Fitting a nanobody to an actinomycete NIPSNAP domain

The nanobody covers a largely helical surface of a NIPSNAP domain-containing protein from Actinomycetes. A stretch rich in alanine and proline runs through the site, bordered by a loop and by strands bearing charged side chains. All structures and binding effects described here come from computation, not from experiment.

Target sequence: MFYEIRTEHARPGRGAELARYLDETVIPLHREQGMQVVGSFTGAADTVVWIRRFEDDADRERILEAVHQDPRCAAPAAAVSALTSDPAATIRLVPTAGSALR

Starting nanobody: QVQLVESGGGLVQPGGSLRLSCAASGFTFSSYAITWVRQAPGKGPEWIATILKDGKAYYDDSTKGRFTISRDNAKNTLYLQMTSLKPEDTALYYCAKPNKDSDDYTNLDGWYRGPGTQVTVSS

Predicted complex (target, then binder):
């Protein structure tokens, strides 16, 4: 199992708008397809971060394929593209022995 | 190699009609949902319609009733029939499909798309 930290880079001044859109539309659609979304956060410089957990690469592939085949994914993908200035960054992580997240 | 190539754009008067085509190759066309997107100068991309592999179609409210998406799986071709065109419909129109191998798959920038076909609605 592993976590992915995904950092979205909103256009200047659009960080709060992007965060609301992720919380209200993007994240619920991913959760409906079985994604474990651990949390979402705003950061400096109009960044918005959301964290996903997967059992393995096969679990990740299955869930993302389900999201991509969902008829509701294209409108959110266009909206996120309009609100962001740079490609998202993704970092894969595993918990330390002392982590409360498992 | 996934390729999507749009055609059928052009200059039309308000109230006119156009039929756009998207020729697909390099993947099993019949197995995927395919999407039409438009982008006007100085604006972000705007979702128009998506058609599922079984032919069920979904539309943005702004074009619903005027635009019809369809597919011909035997010809690997996606269509957008546009009627009652308005100056506000002036944009570059392109077809797109998700790329599951892209790290930026929740953003249209990570999708496969074609170069687009220009639609200009003007008197």
């Amino acid at each position: 199992m592993f976590y992915e930290i995904r950092t979205e880079h909103a256009r200047p001044g659009r960080g709060a708008e992007l965060a609301r859109y992720l919380d209200e539309t993007v994240i619920p659609l991913h959760r409906e397809q079985g994604m474990q979304v651990v949390g979402s956060f705003t950061g400096a410089a109009d960044t918005v971060v959301w964290i996903r957990r997967f059992e393995d690469d096969a679990d990740r592939e299955r869930i993302l394929e389900a999201v991509h085949q969902d008829p509701r994914c294209a409108a959110p993908a266009a909206a996120v593209s309009a609100l962001t200035s740079d490609p998202a960054a993704t970092i894969r992580l595993v918990p330390t022995a002392g982590s409360a997240l498992r | 190699q996934v390729q999507l190539v749009e055609s059928g754009g052009g200059l039309v008067q308000p109230g006119g009609s156009l039929r756009l085509s998207c020729a697909a190759s390099g993947f099993t066309f019949s197995s995927y949902a395919i999407t039409w997107v438009r982008q006007a100068p100085g604006k972000g991309p705007e979702w128009i319609a998506t058609i599922l592999k079984d032919g069920k179609a979904y539309y943005d409210d702004s074009t619903k009733g005027r635009f019809t998406i369809s597919r011909d799986n035997a010809k690997n071709t996606l269509y957008l029939q546009m009627t009652s065109l308005k100056p506000e419909d002036t944009a570059l129109y392109y077809c797109a499909k998700p790329n599951k191998d892209s790290d930026d798959y929740t953003n249209l920038d990570g999708w496969y798309r074609g170069p687009g076909t220009q639609v200009t609605v003007s008197s």

Residues are numbered sequentially along each chain, not by an antibody scheme. Each mutant is made from, and compared with, the best design so far, called the template.

Binder S31, in CDR1, only grazes target Q69. What does S31Q do? The mutant ranks about level with the template, which stays. Glutamine also just brushes Q69, so its extra length seems to add nothing.

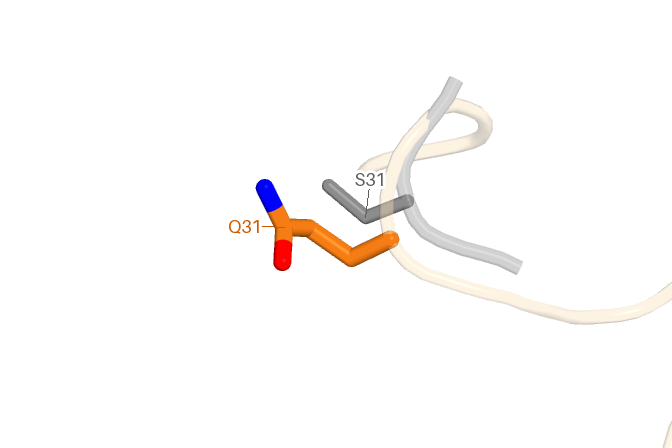
S31Q, with the old side chain gray and the new one orange; target residues, blue in other close-ups, are too distant to be drawn. Each close-up shows one of several predicted models, with close polar atoms joined by dashes; some don't hold up in repeat predictions, and the text doesn't count them.

Binder T35, also in CDR1, rests against target A74. How does T35R fare? It is expected to reduce affinity and is dropped. The mutant cannot be placed reliably, so its contacts are unknown, but a long, charged side chain plausibly suits this small nonpolar spot poorly.

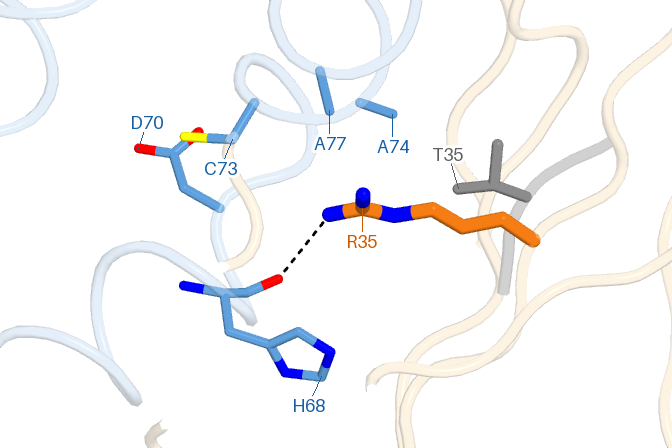
T35R beside target H68, D70, C73, A74 and A77.

What about S31Y, which puts an aromatic ring where the binder's serine skims target Q69? Predicted binding is essentially unchanged, and serine stays. Tyrosine makes the same glancing contact, which suggests that the position lies at the rim of the interface.

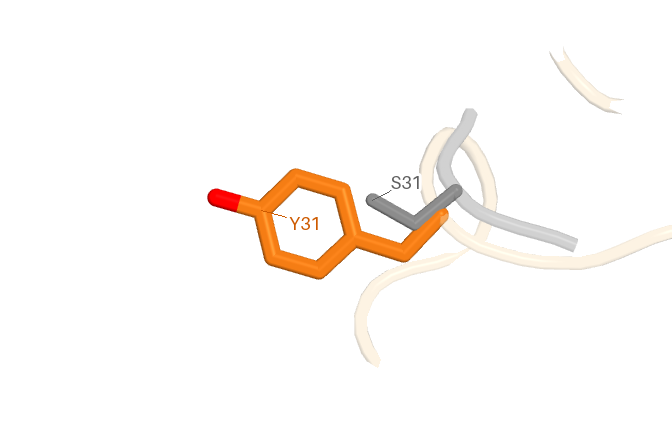
S31Y, with no target residue near enough to draw.

In CDR3, binder L108 lies against target A77 and A78 and forms a backbone-to-backbone hydrogen bond with A77. What follows from L108F? The mutant is less likely to bind, by the model, so leucine is retained. No dependable pose emerges. Both residues are hydrophobic, so the difficulty may be fitting a broad, rigid ring so close to the helix.

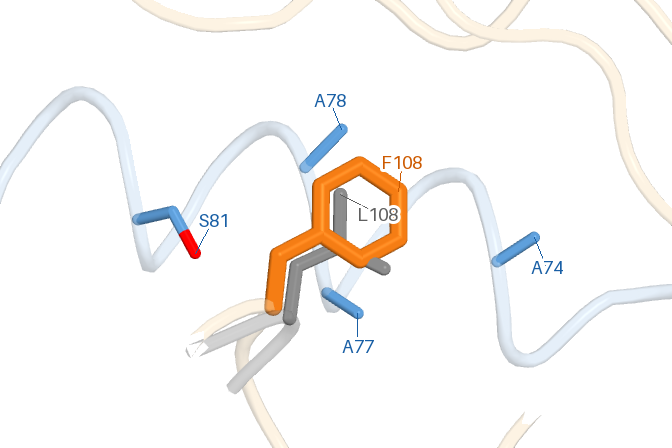
L108F with target A74, A77, A78 and S81.

Binder D104, in CDR3, forms a salt bridge with target R6 but also sits near the like charge of target E8. How does D104L balance out? It is computed to be unfavorable and is not kept. Its placement is uncertain, but losing the attraction to R6 and putting a hydrocarbon among charges may cost more than relief from E8 returns.

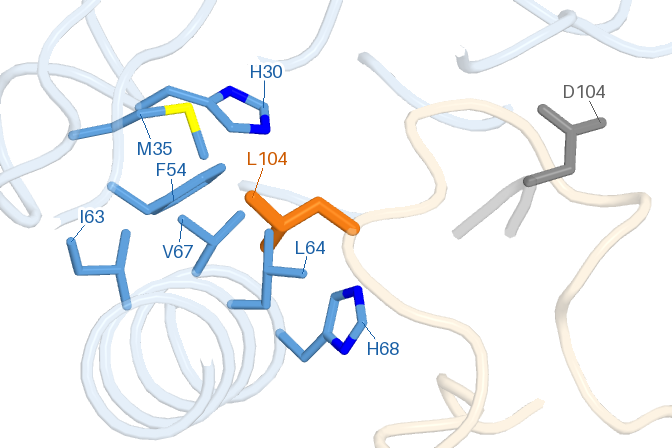
D104L laid onto the template's pose, with target residues including H30, M35, L64 and H68.

Next door, binder D103 hydrogen-bonds to target R6 through its backbone. What is the effect of D103Y? The mutant ranks far lower, and aspartate stays. There is no trustworthy pose, and a backbone bond alone does not explain such sensitivity to the side chain. Negative charge near R6, or the shape of the loop, may matter.

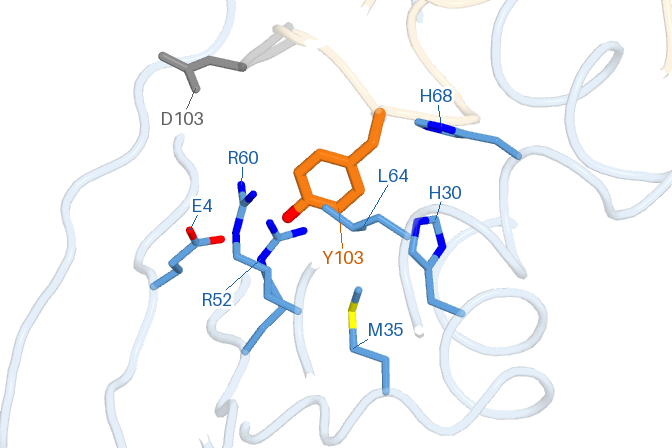
D103Y laid onto the template's pose, with target residues including E4, H30, R52 and R60.

Binder D109, in CDR3, hydrogen-bonds to target S81. What happens when D109G removes the side chain? The substitution is computed to be roughly neutral, and the template stands. Glycine hardly reaches S81, and binder N107 loses contact with target V80. Meanwhile binder D104 meets target P87 and bonds to the A88 backbone, and binder Y105 bonds to target H30. These changes may cancel, or the aspartate may contribute little.

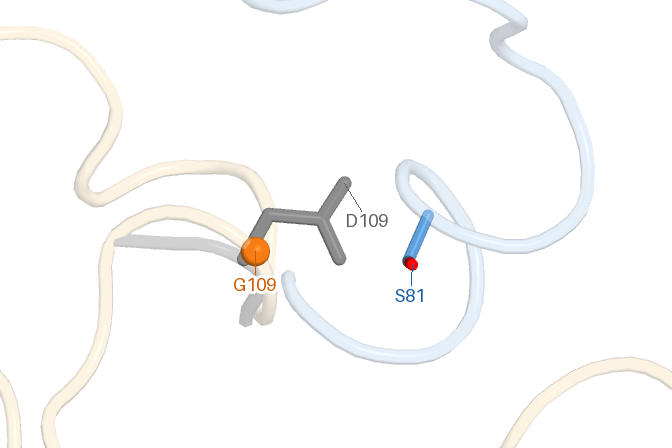
D109G next to target S81.

And if D109R swaps that same partner of target S81 for a long, positive side chain? This is expected to enhance affinity, and the mutant becomes the template. Arginine hydrogen-bonds to the backbones of target S81 and T84 and to the T84 side chain, while binder D104 gains contact with target P87. Its reach and its hydrogen-bond donors appear to outweigh the nearby positive charge of target R11.

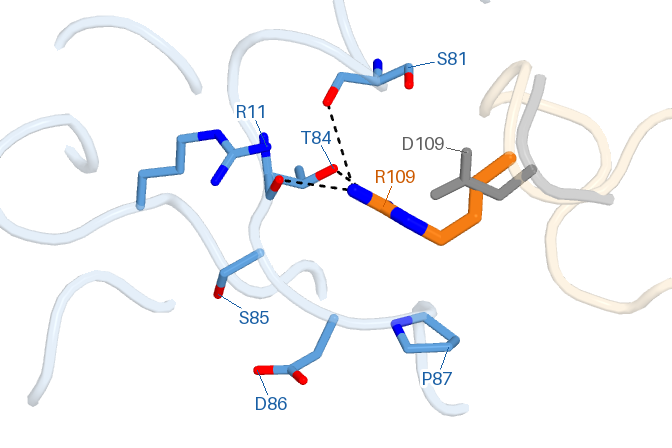
D109R among target R11, S81, T84, S85, D86 and P87.

Binder A33, in CDR1, makes only marginal contact with target Q69. How does A33Y compare? The mutant is far more likely to bind, by the model, and Y33 joins R109 in the template. The tyrosine lies across target Q69, D70 and P71 and hydrogen-bonds to the H68 and D70 backbones. Binder K100 and Y105 gain contact with target H68 and V67, respectively, while binder Y58 leaves P71. The ring probably covers surface that a methyl group cannot reach.

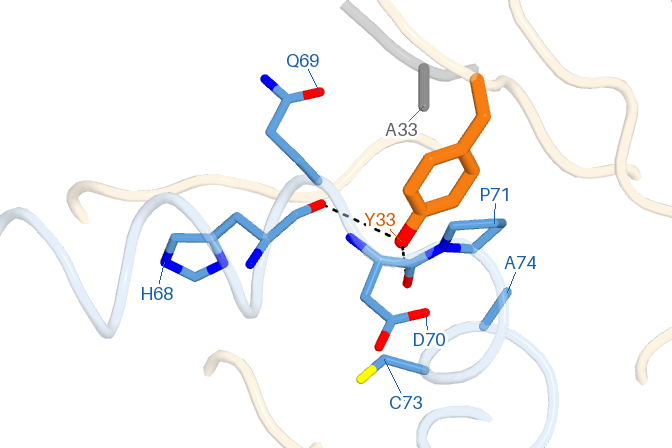
A33Y with target H68, Q69, D70 and P71.

With binder Y33 spread over target Q69, D70 and P71, what does Y33S do by keeping a hydroxyl without the ring? It is computed to be strongly unfavorable, so tyrosine remains. Serine scarcely meets Q69. Binder Y58 returns to P71, but binder K100 loses target H68. A hydroxyl on so short a side chain apparently cannot replace the ring's packing.

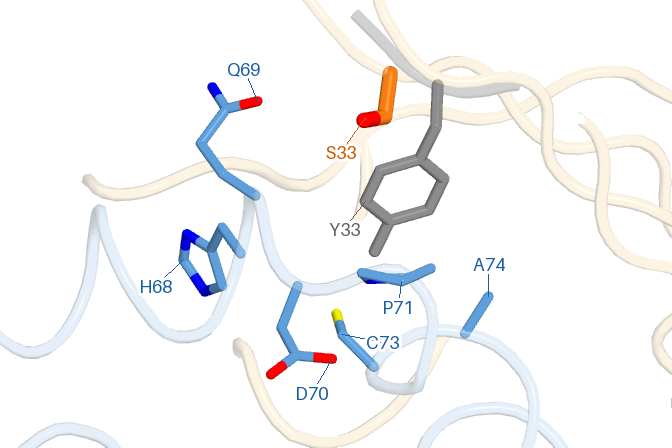
Y33S with target H68, Q69, D70 and P71.

Binder N107, in CDR3, presses against target S81 and hydrogen-bonds to it and to target T84. Where does N107S rank? It ranks far higher and is carried forward. Serine nestles against target V80 and S81, the backbone of binder L108 now bonds to S81, and binder R109 bonds to the backbone of target D86. The smaller residue likely lets CDR3 settle against the target, trading its own hydrogen bonds for those of its neighbors.

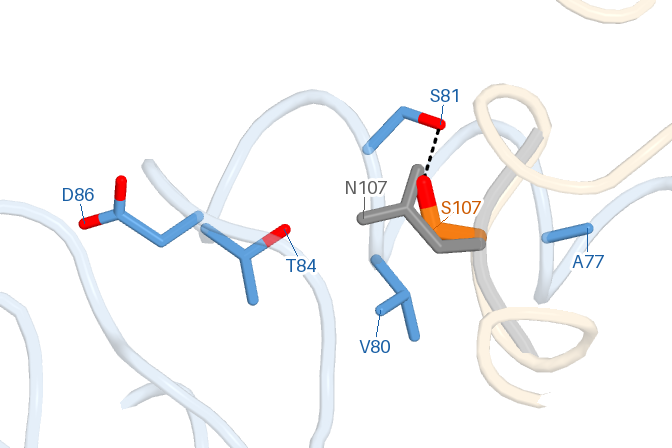
N107S near target A77, V80, S81, T84 and D86.

Binder S107 now sits against target V80 and S81. What comes of S107Y? It is expected to reduce affinity sharply, and serine is kept. Tyrosine touches V80 and reaches target E8 with a hydrogen bond. Binder D104 is no longer near E8, but binder Y105 loses its packing against target R6 and its bond to target R52. The bulk seems to disturb the surrounding loop, costing more than the new contacts bring.

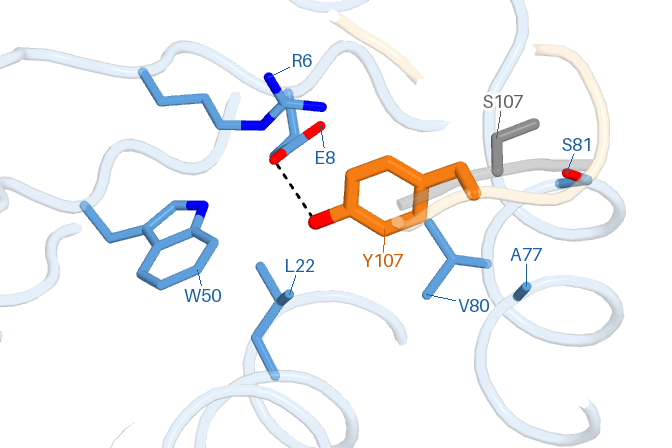
S107Y with target residues including R6, E8, W50, V80 and S81.

In the present template, binder D103 has a salt bridge to target R6 and a hydrogen bond to target T90, besides its backbone bond to R6. How does D103Y fare in this setting? The mutant is less likely to bind, by the model, and is set aside. Only the backbone bond survives. That points to the carboxylate as the useful feature, consistent with the earlier result at this position.

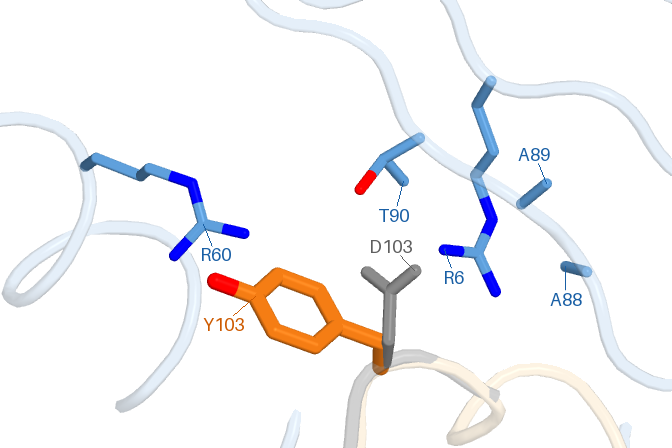
D103Y beside target R6, R60, A88, A89 and T90.

Binder Y33 still covers target Q69, D70 and P71 and bonds to the D70 backbone. What does Y33S do with binder S107 in place? It ranks lower, leaving the template as it is. This time serine hydrogen-bonds with both the backbone and side chain of Q69, the backbone of binder S31 also bonds to Q69, and binder Y58 regains P71. Even these polar contacts seem unable to make up for the ring.

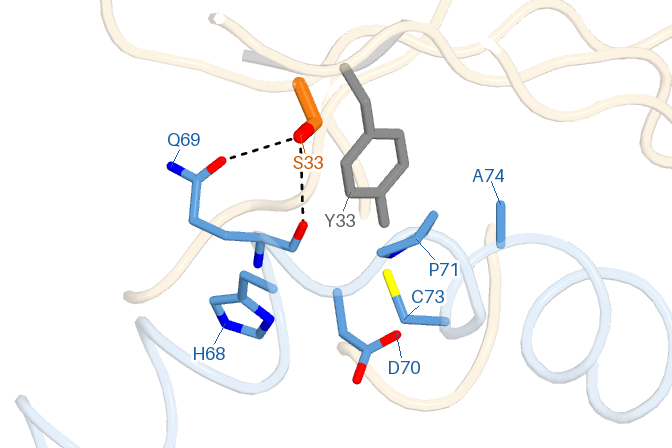
Y33S among target H68, Q69, D70, P71, C73 and A74.

Binder R109 leans on target T84 and hydrogen-bonds to its side chain and to the T84 and D86 backbones. What is the result of R109Y? It is computed to be highly unfavorable, and arginine stays. Tyrosine keeps a bond to the T84 backbone and lies against target D86 and P87. Binder D104 leaves target E8, P87 and A88 for a salt bridge with R6, and the backbone of binder P98 bonds to target H68. Size alone appears insufficient: this loop probably suits a flexible side chain that can donate hydrogen bonds in different directions.

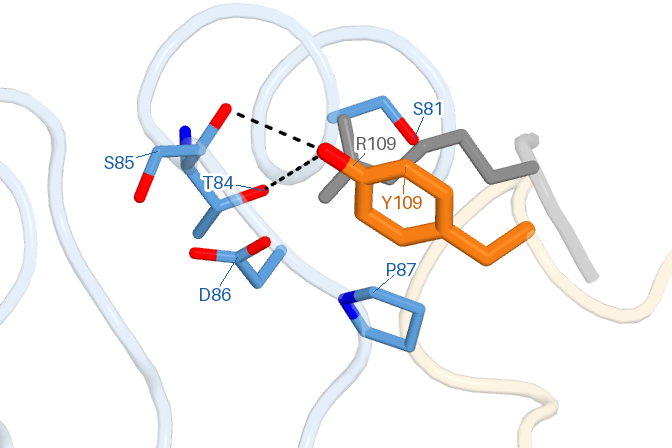
R109Y with target S81, T84, S85, D86 and P87.

Binder Y33 has both ring contacts with target Q69, D70 and P71 and a hydrogen bond to the D70 backbone. What if Y33F removes just the hydroxyl? The mutant ranks about the same, and the template keeps tyrosine. Phenylalanine loses the bond but preserves the packing. Together with the alanine and serine variants, this suggests that the ring supplies most of the benefit.

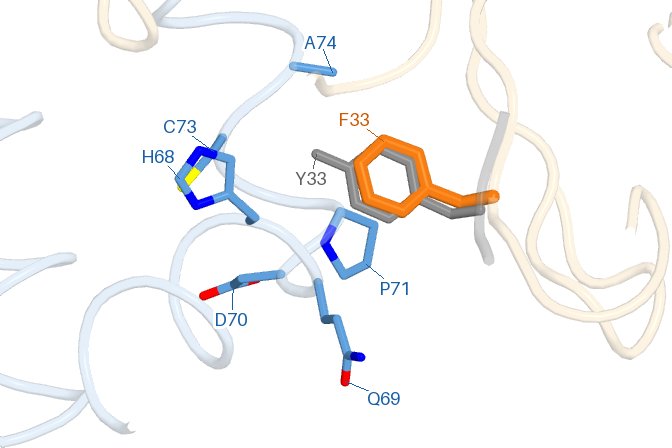
Y33F with target H68, Q69, D70 and P71.

The best design overall carries A33Y, N107S and D109R. It ranks far higher than the starting nanobody, and its interface is predicted with confidence.

Its sequence: QVQLVESGGGLVQPGGSLRLSCAASGFTFSSYYITWVRQAPGKGPEWIATILKDGKAYYDDSTKGRFTISRDNAKNTLYLQMTSLKPEDTALYYCAKPNKDSDDYTSLRGWYRGPGTQVTVSS

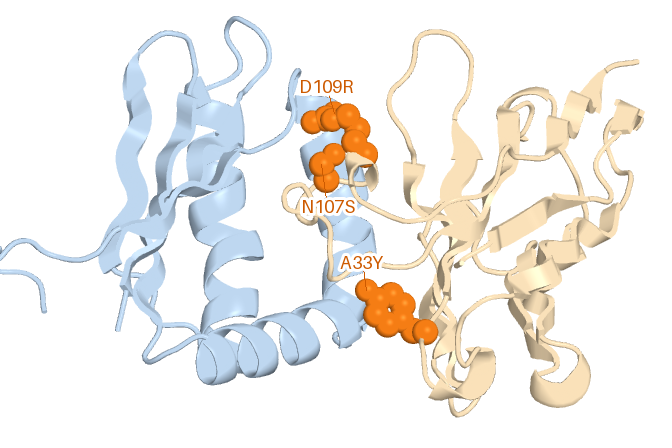
The whole final complex, with the target pale blue, the binder pale orange and the side chains that differ from the start as orange spheres.

Against this target, the predictions favor an aromatic ring, tyrosine or phenylalanine, at binder position 33 to cover target Q69 through P71. They favor a small serine at 107 against target V80 and S81, and arginine at 109 to hydrogen-bond with the target loop at T84 and D86. They also favor keeping the binder's aspartates at 103 and 104, near target R6 and A88, and its T35 and L108 against the target's helical alanines. Binder W47, Y105, T106 and W111 add to the modelled interface, though no mutant tests them, while position 31 appears indifferent to the substitutions tried.

The predictions disfavor alanine or serine at binder position 33, arginine at 35, leucine at 104, and the aromatic rings tried at 103, 107, 108 and 109. Added bulk seems to pay where it reaches uncovered surface or new hydrogen-bond partners, and is best avoided where CDR3 already lies close to the target.